Side-chain choices for a nanobody against acyl carrier protein

The surface that the nanobody covered on its target, an acyl carrier protein from Alphaproteobacteria, centred on a helix where exposed hydrophobic side chains lay among acidic ones. The end of another helix and its adjoining loop bordered one side, and a short acidic stretch bordered the other.

Target sequence: MSCNCIIEFNAAAYIRDRLCATVKHCLGIRVSEVKLGHRLIEDLHCDSIDHVEIAMAIEDRFGIAITDDEAARCSTVADYADLIGDKLKAAFPAAGGAQCAAS

Starting nanobody sequence: QVQLVESGGGLVQTGDSLRLSCAASGRTFGIRIMGWFRQAPGKERELVAAILVSSGSTYYADFAKGRFTISRDNAKNMLYLRMSSLKPEDTAVYYCAAKQRIDYGGGYRTEKYWGQGTQVTVSS

The predicted pose of the binder on its target:
Amino acid sequence: MSCNCIIEFNAAAYIRDRLCATVKHCLGIRVSEVKLGHRLIEDLHCDSIDHVEIAMAIEDRFGIAITDDEAARCSTVADYADLIGDKLKAAFPAAGGAQCAAS
Amino acid sequence: QVQLVESGGGLVQTGDSLRLSCAASGRTFGIRIMGWFRQAPGKERELVAAILVSSGSTYYADFAKGRFTISRDNAKNMLYLRMSSLKPEDTAVYYCAAKQRIDYGGGYRTEKYWGQGTQVTVSS
């Protein structure tokens, strides 16, 4: 409780909320809610053009690049959350690691 | 309703270039993404390239990178795929596709459209 000078960034919640909203936006009223556990094909009924739109929208929203091979390995929304997390860690070293006592 | 008509396919030799065209007509307002897909005999349809209408951002399958270029002419409602360094494995029917957002007062839905396809055959 003494870490007022350390701001904890919850990357998982940040990614989840923005990613699920992005996928919902691409699919519109066709889906009522998007969750990490949803499978793109079986649960969200994405076809090839839906999937490419989702990948491109994620690139725009998060400022990352996604290769075709990386996108092809994502079967669930959670797979994309993991991919985004990996890309953001590479671009933005861990947030909330500032130390009050390091010295 | 949107109609997509492809053209420009044909028989070419290994190493040749070819440009495919796709004319979009009808009620085209709200098209948000267009793309090219291909299907070889006995294989599933696969993405070749896509372009976002608003930003012009492009996306390419790995086999297309460096050889194929997608582009769009906004004024003419035309989508293009320039294919160079063609190989026999590029032999397929190439389809134009589009996804359209349709607003209806309390939300929106999306509609998808496919062209009839144009055959590209690359001989060795």

All structures and binding outcomes here were computed, and none was measured by experiment. Residues are numbered sequentially along each chain, without an antibody numbering scheme.

In the starting model, binder residues I33, F37, L47, L52 and Y59 lay along the central helix, covering target I49, V52 and M56. From CDR3, K99 and K112 paired with acidic target residues, while Y108 reached target H25. Each step made one mutation in the parent sequence, meaning the best design up to that point.

1. In the presence of K to Y at position 99, in CDR3, predicted binding appeared greatly diminished. The lysine had formed salt bridges with target D50 and E53 and a hydrogen bond to the backbone of target C26. The mutant could not be placed reliably on the target, plausibly because a neutral ring could not replace this network, and K99 was kept.

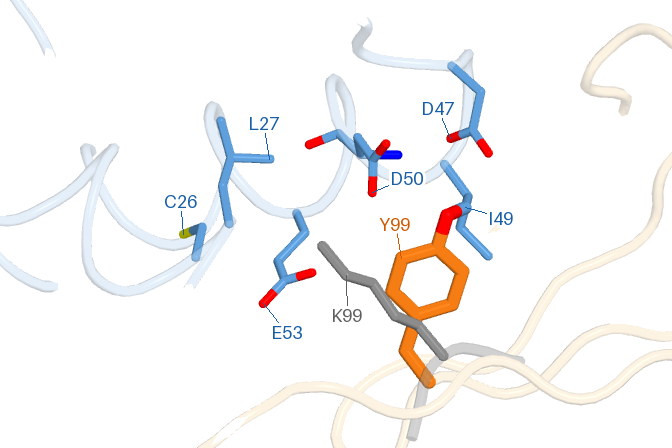
K to Y at position 99 near target C26, D50 and E53, with the old side chain gray, the new one orange and target residues blue. Here and below, any dashes link polar atoms that lie close in one sampled model; the discussion ignores those that don't recur across predictions.

2. Following L to K at position 52, in CDR2, the nanobody was predicted to bind much more tightly. Like leucine, the lysine rested against target M56, but it also formed a salt bridge with target D60. Binder Y59 and K112 gained packing as well, so the benefit need not have come from the charge alone. This mutant became the parent sequence.

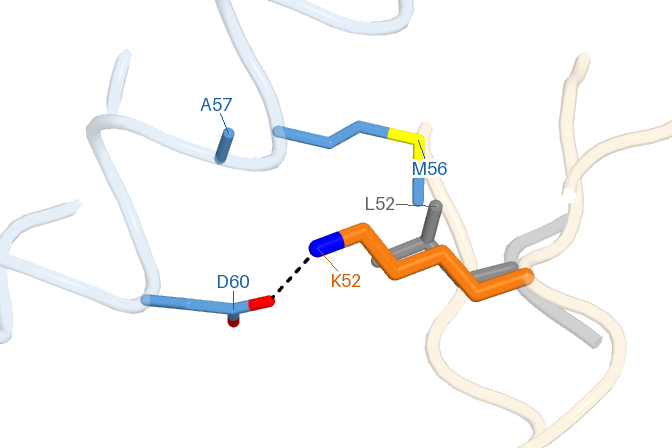
L to K at position 52, beside target M56, A57 and D60.

3. With Y to V at position 59, in CDR2, the design likely ranked far below the parent sequence in predicted binding. Tyrosine had spread across target V52, A55, M56, E59 and D68 and hydrogen-bonded to the target backbone from I66 to D68. Valine reached only M56 and was probably too small to cover the patch, so it was discarded.

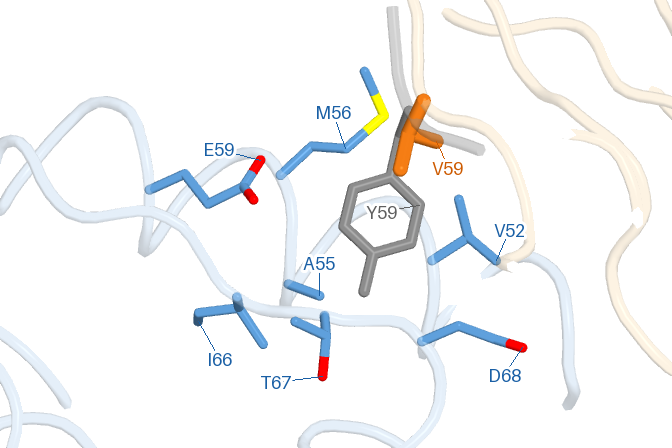
Y to V at position 59, with target V52, A55, M56, E59 and I66 to D68.

4. In the presence of Y to N at position 108, in CDR3, modelled binding appeared diminished. Tyrosine had hydrogen-bonded to target H25, lain against G28 and made a backbone hydrogen bond with I29. Asparagine only grazed that target loop, suggesting that a larger, less polar side chain suited it. A new hydrogen bond from binder R101 to H25 did not compensate, and Y108 stayed.

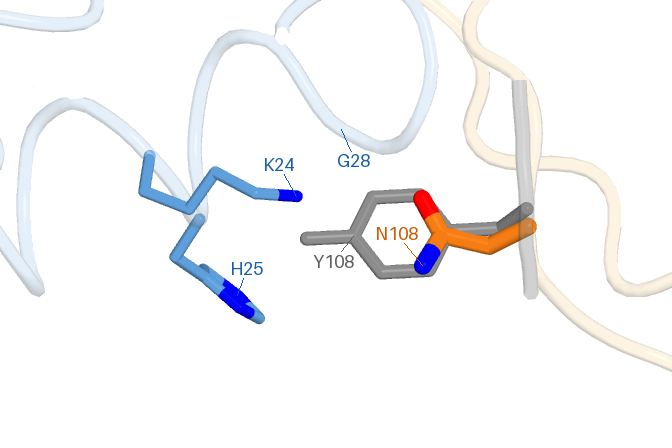
Y to N at position 108, near target K24, H25 and G28.

5. Following A to Y at position 98, in CDR3, the nanobody was expected to bind less tightly. Either residue made only marginal contact with target I49, but binder Y59 lost its packing on target A55 and binder Y108 lost a hydrogen bond to target H25. The added bulk may have shifted the nanobody, and alanine was retained.

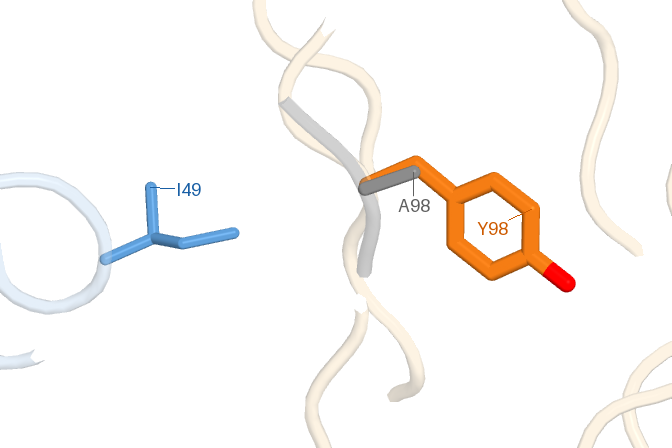
A to Y at position 98, near target I49.

6. With R to L at position 101, in CDR3, the design likely fell below the parent sequence in computed binding and was dropped. Arginine had only brushed target H25, and leucine made no lasting contact. Binder K112 lost packing on target D50 while binder R109 gained some on target I29, but these small changes did not clearly explain the result.

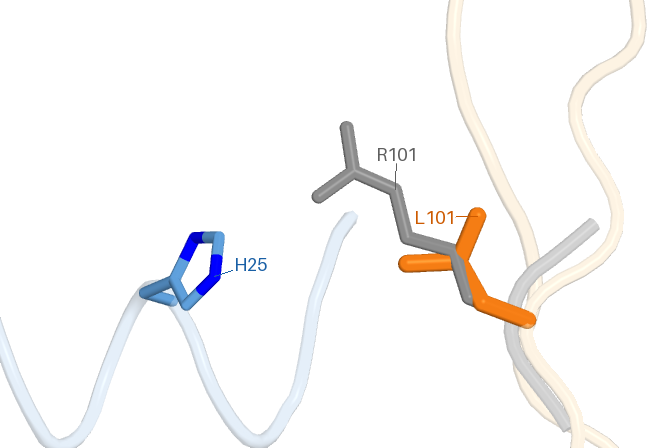
R to L at position 101, near target H25.

7. In the presence of S to M at position 57, in CDR2, predicted binding appeared sharply reduced. Methionine packed against target M56, which serine had scarcely reached. However, binder Y59 lost two hydrogen bonds to the target backbone, binder A50 left target V52, and binder D62 approached the like-charged target D68. The local gain seemed to disturb the wider fit, and serine stayed.

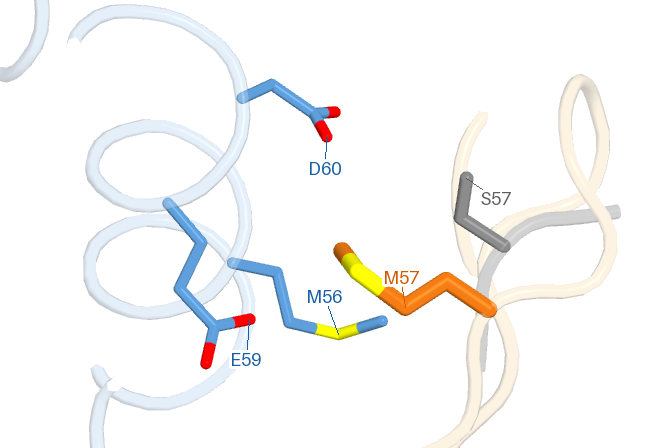
S to M at position 57, with target M56, E59 and D60.

8. Following Y to Q at position 108, the nanobody was predicted to hold the target less tightly. Glutamine preserved the backbone hydrogen bond with target I29 but gave up the contacts with target H25 and G28. A polar amide again seemed a poor substitute for the largely nonpolar ring, and the parent sequence stood.

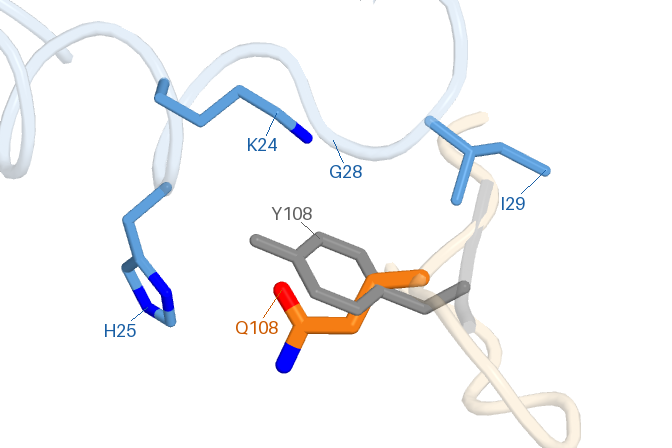
Y to Q at position 108, with target K24, H25, G28 and I29.

9. With K to Y at position 99, now tried alongside K52, the design likely ranked far below the parent sequence in modelled binding. As in step 1, removing the partner of target D50 and E53 left no dependable binding arrangement. The improvement in CDR2 apparently could not offset that loss, so K99 remained.

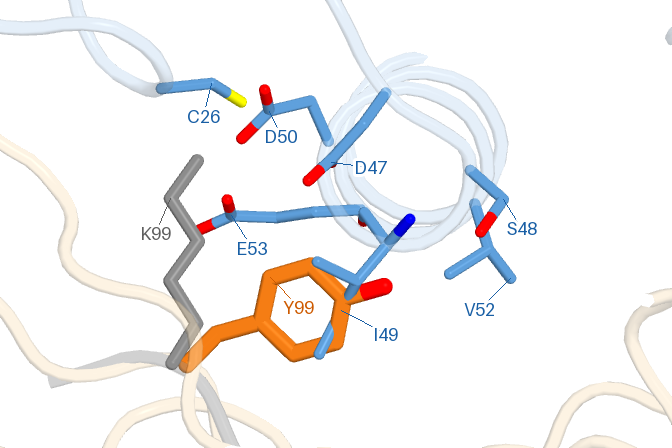
K to Y at position 99, overlaid on the earlier design's pose, near target C26, I49, D50 and E53.

10. In the presence of Y to K at position 108, computed binding appeared much weaker, and the mutation was rejected. Lysine lost the hydrogen bonds to target H25 and only skimmed target G28 and I29. Binder R32 gained a salt bridge with target E53, but binder A50 and Y59 both lost packing on target V52. A flexible, charged side chain seemed ill suited to this edge of the site.

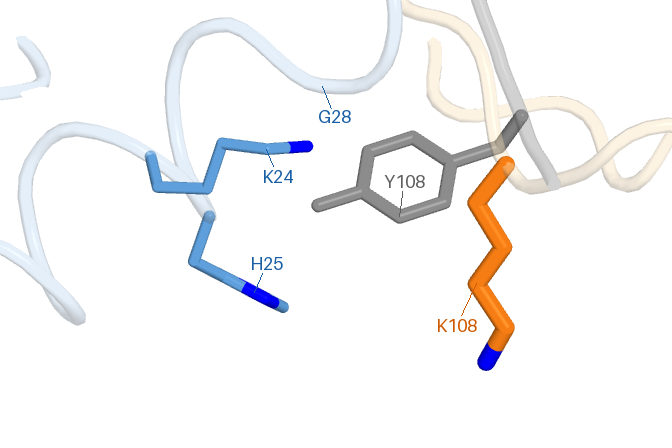
Y to K at position 108, near target K24, H25 and G28.

11. Following K to R at position 99, the nanobody was expected to bind far less tightly. Although the positive charge was conserved, no reliable model of the complex emerged. The space among target C26, D50 and E53 may have fitted lysine's compact amino group but not arginine's broad guanidinium group. Lysine was kept.

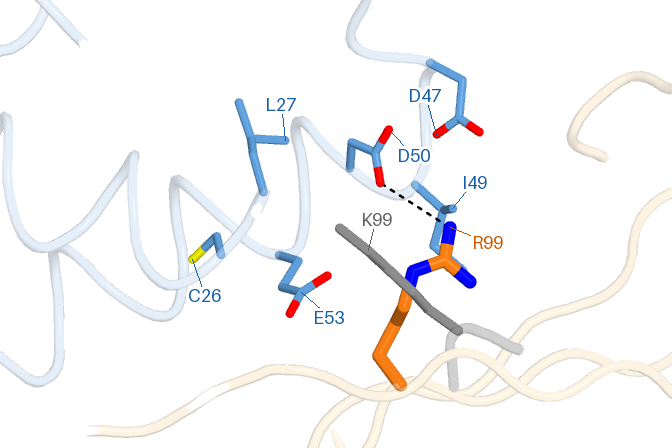
K to R at position 99, among target C26, D47, I49, D50 and E53.

12. With K to Y at position 52, the design likely stood far below the parent sequence in predicted binding, so K52 stayed. Tyrosine still touched target M56, but the salt bridge to target D60 disappeared, as did the packing of binder A50 on target V52. The bulky ring may have fitted poorly against the helix, apart from any effect of charge.

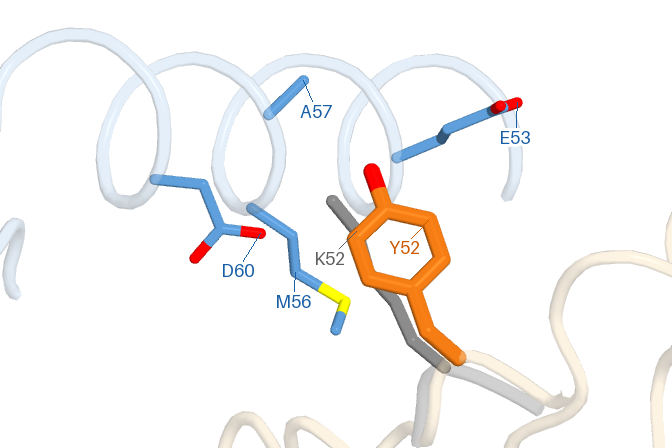
K to Y at position 52, with target E53, M56, A57 and D60.

13. In the presence of Y to F at position 59, predicted binding appeared enhanced. Removing the hydroxyl eliminated the hydrogen bonds to the target backbone, yet the ring kept all its packing partners and added target I66. Together with step 3, this suggested that aromatic coverage mattered more than those bonds. F59 joined K52 in the parent sequence.

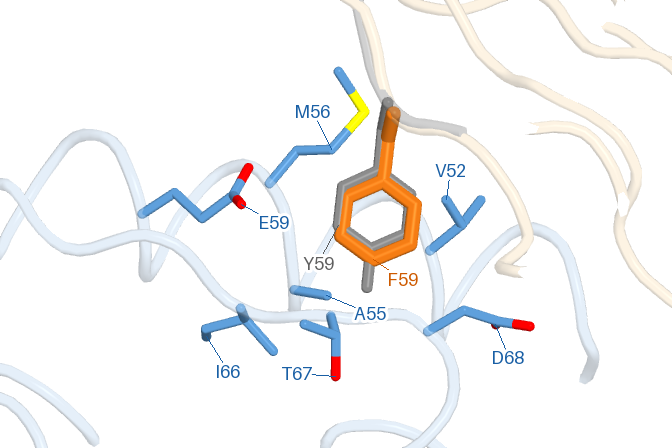
Y to F at position 59, with target V52, A55, M56, E59 and I66 to D68.

14. Following Y to L at position 108, the nanobody was predicted to bind about as tightly as the parent sequence, which was retained. Leucine kept only the backbone hydrogen bond with target I29, just as glutamine had, yet carried no clear penalty. Hydrophobic bulk therefore seemed more important than hydrogen bonding to target H25, although the two mutations were made in different parent sequences.

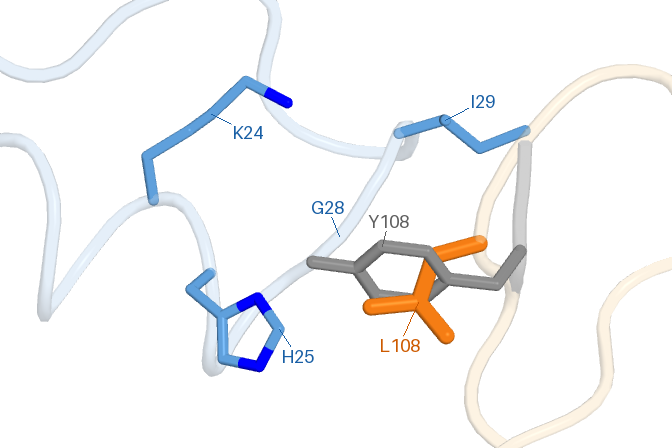
Y to L at position 108, with target K24, H25, G28 and I29.

15. With S to Y at position 57, the design likely ranked below the parent sequence in computed binding. Tyrosine lay against target M56 and E59 and hydrogen-bonded to the latter, while binder K52 lost its salt bridge with target D60. As with methionine, a larger residue appeared to gain contacts at its neighbours' expense, and serine was kept.

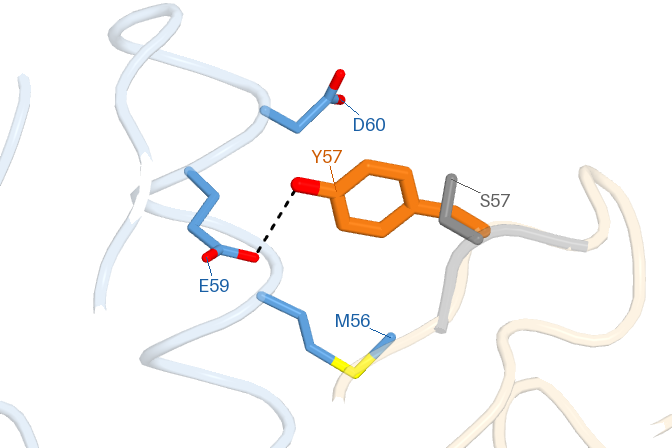
S to Y at position 57, with target M56, E59 and D60.

16. In the presence of Y to V at position 104, in CDR3, modelled binding appeared enhanced. Valine settled against target I29, which tyrosine had hardly touched. Binder A97 and W114 took over from I33 in packing on target I49, and binder Y108 exchanged one hydrogen bond to target H25 for packing. The compact hydrophobic residue may have let CDR3 sit better, and V104 was carried forward.

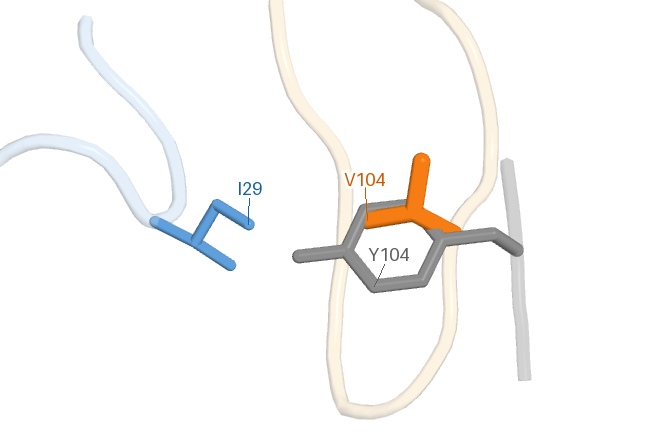
Y to V at position 104, beside target I29.

17. Following G to T at position 107, in CDR3, the nanobody was expected to bind less tightly. Threonine made closer contact with target I29 than glycine had, but binder V104 lost its packing there and binder A97 left target I49. Positions 104 and 107 may have competed for the same surface, and glycine remained.

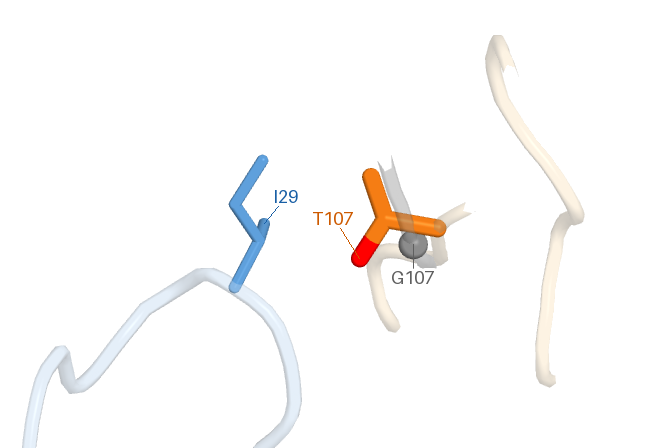
G to T at position 107, beside target I29.

18. With K to I at position 52, the design likely ranked alongside the parent sequence in predicted binding, and K52 was retained. Isoleucine maintained contact with target M56 without bridging to target D60, while binder Y108 regained a hydrogen bond to target H25. The salt bridge thus seemed dispensable in this setting. The contacts did not explain why isoleucine matched lysine when leucine and tyrosine had not.

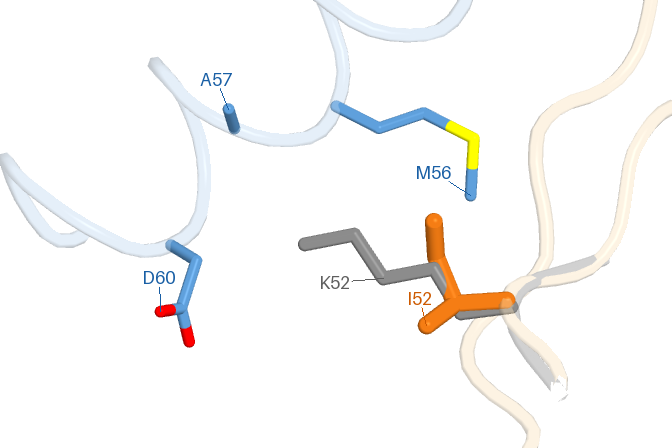
K to I at position 52, with target M56, A57 and D60.

The best design overall came from step 16 and carried L to K at position 52, Y to F at position 59 and Y to V at position 104. It was predicted to bind far better than the starting nanobody, and its interface was modelled with confidence.

Final nanobody sequence: QVQLVESGGGLVQTGDSLRLSCAASGRTFGIRIMGWFRQAPGKERELVAAIKVSSGSTFYADFAKGRFTISRDNAKNMLYLRMSSLKPEDTAVYYCAAKQRIDVGGGYRTEKYWGQGTQVTVSS

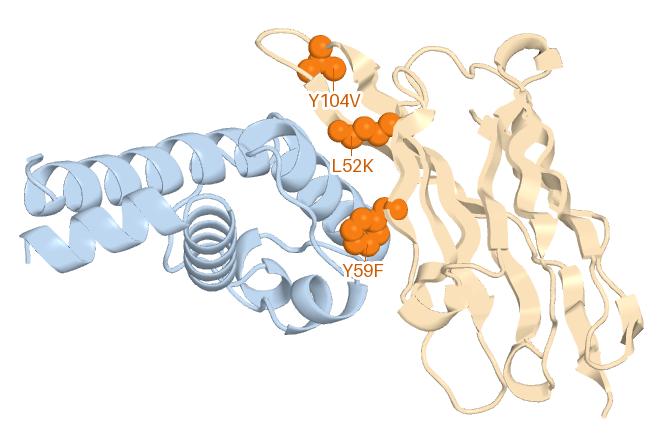
The whole final complex, with the target pale blue, the binder pale orange and the side chains that differ from the start as orange spheres.

For this target, the predictions favoured a binder anchored at positions 99 and 59. Position 99 called for lysine facing target D50 and E53, and even arginine could not stand in. Position 59 called for an aromatic ring over target V52, A55 and M56, preferably phenylalanine. Around these anchors, binder F37, L47, A50, A97 and W114 covered target I49 and V52, and binder K112 paired with target D47 and D50, although none of these positions was varied.

Toward the edges, the predictions favoured lysine or isoleucine at position 52 against target M56, a compact valine at position 104 against target I29, and tyrosine or leucine at position 108. They disfavoured leucine or tyrosine at position 52, amides or lysine at position 108, and leucine in place of R101. They also weighed against enlarging binder S57, A98 or G107, where every bigger side chain tried cost contacts elsewhere in the interface.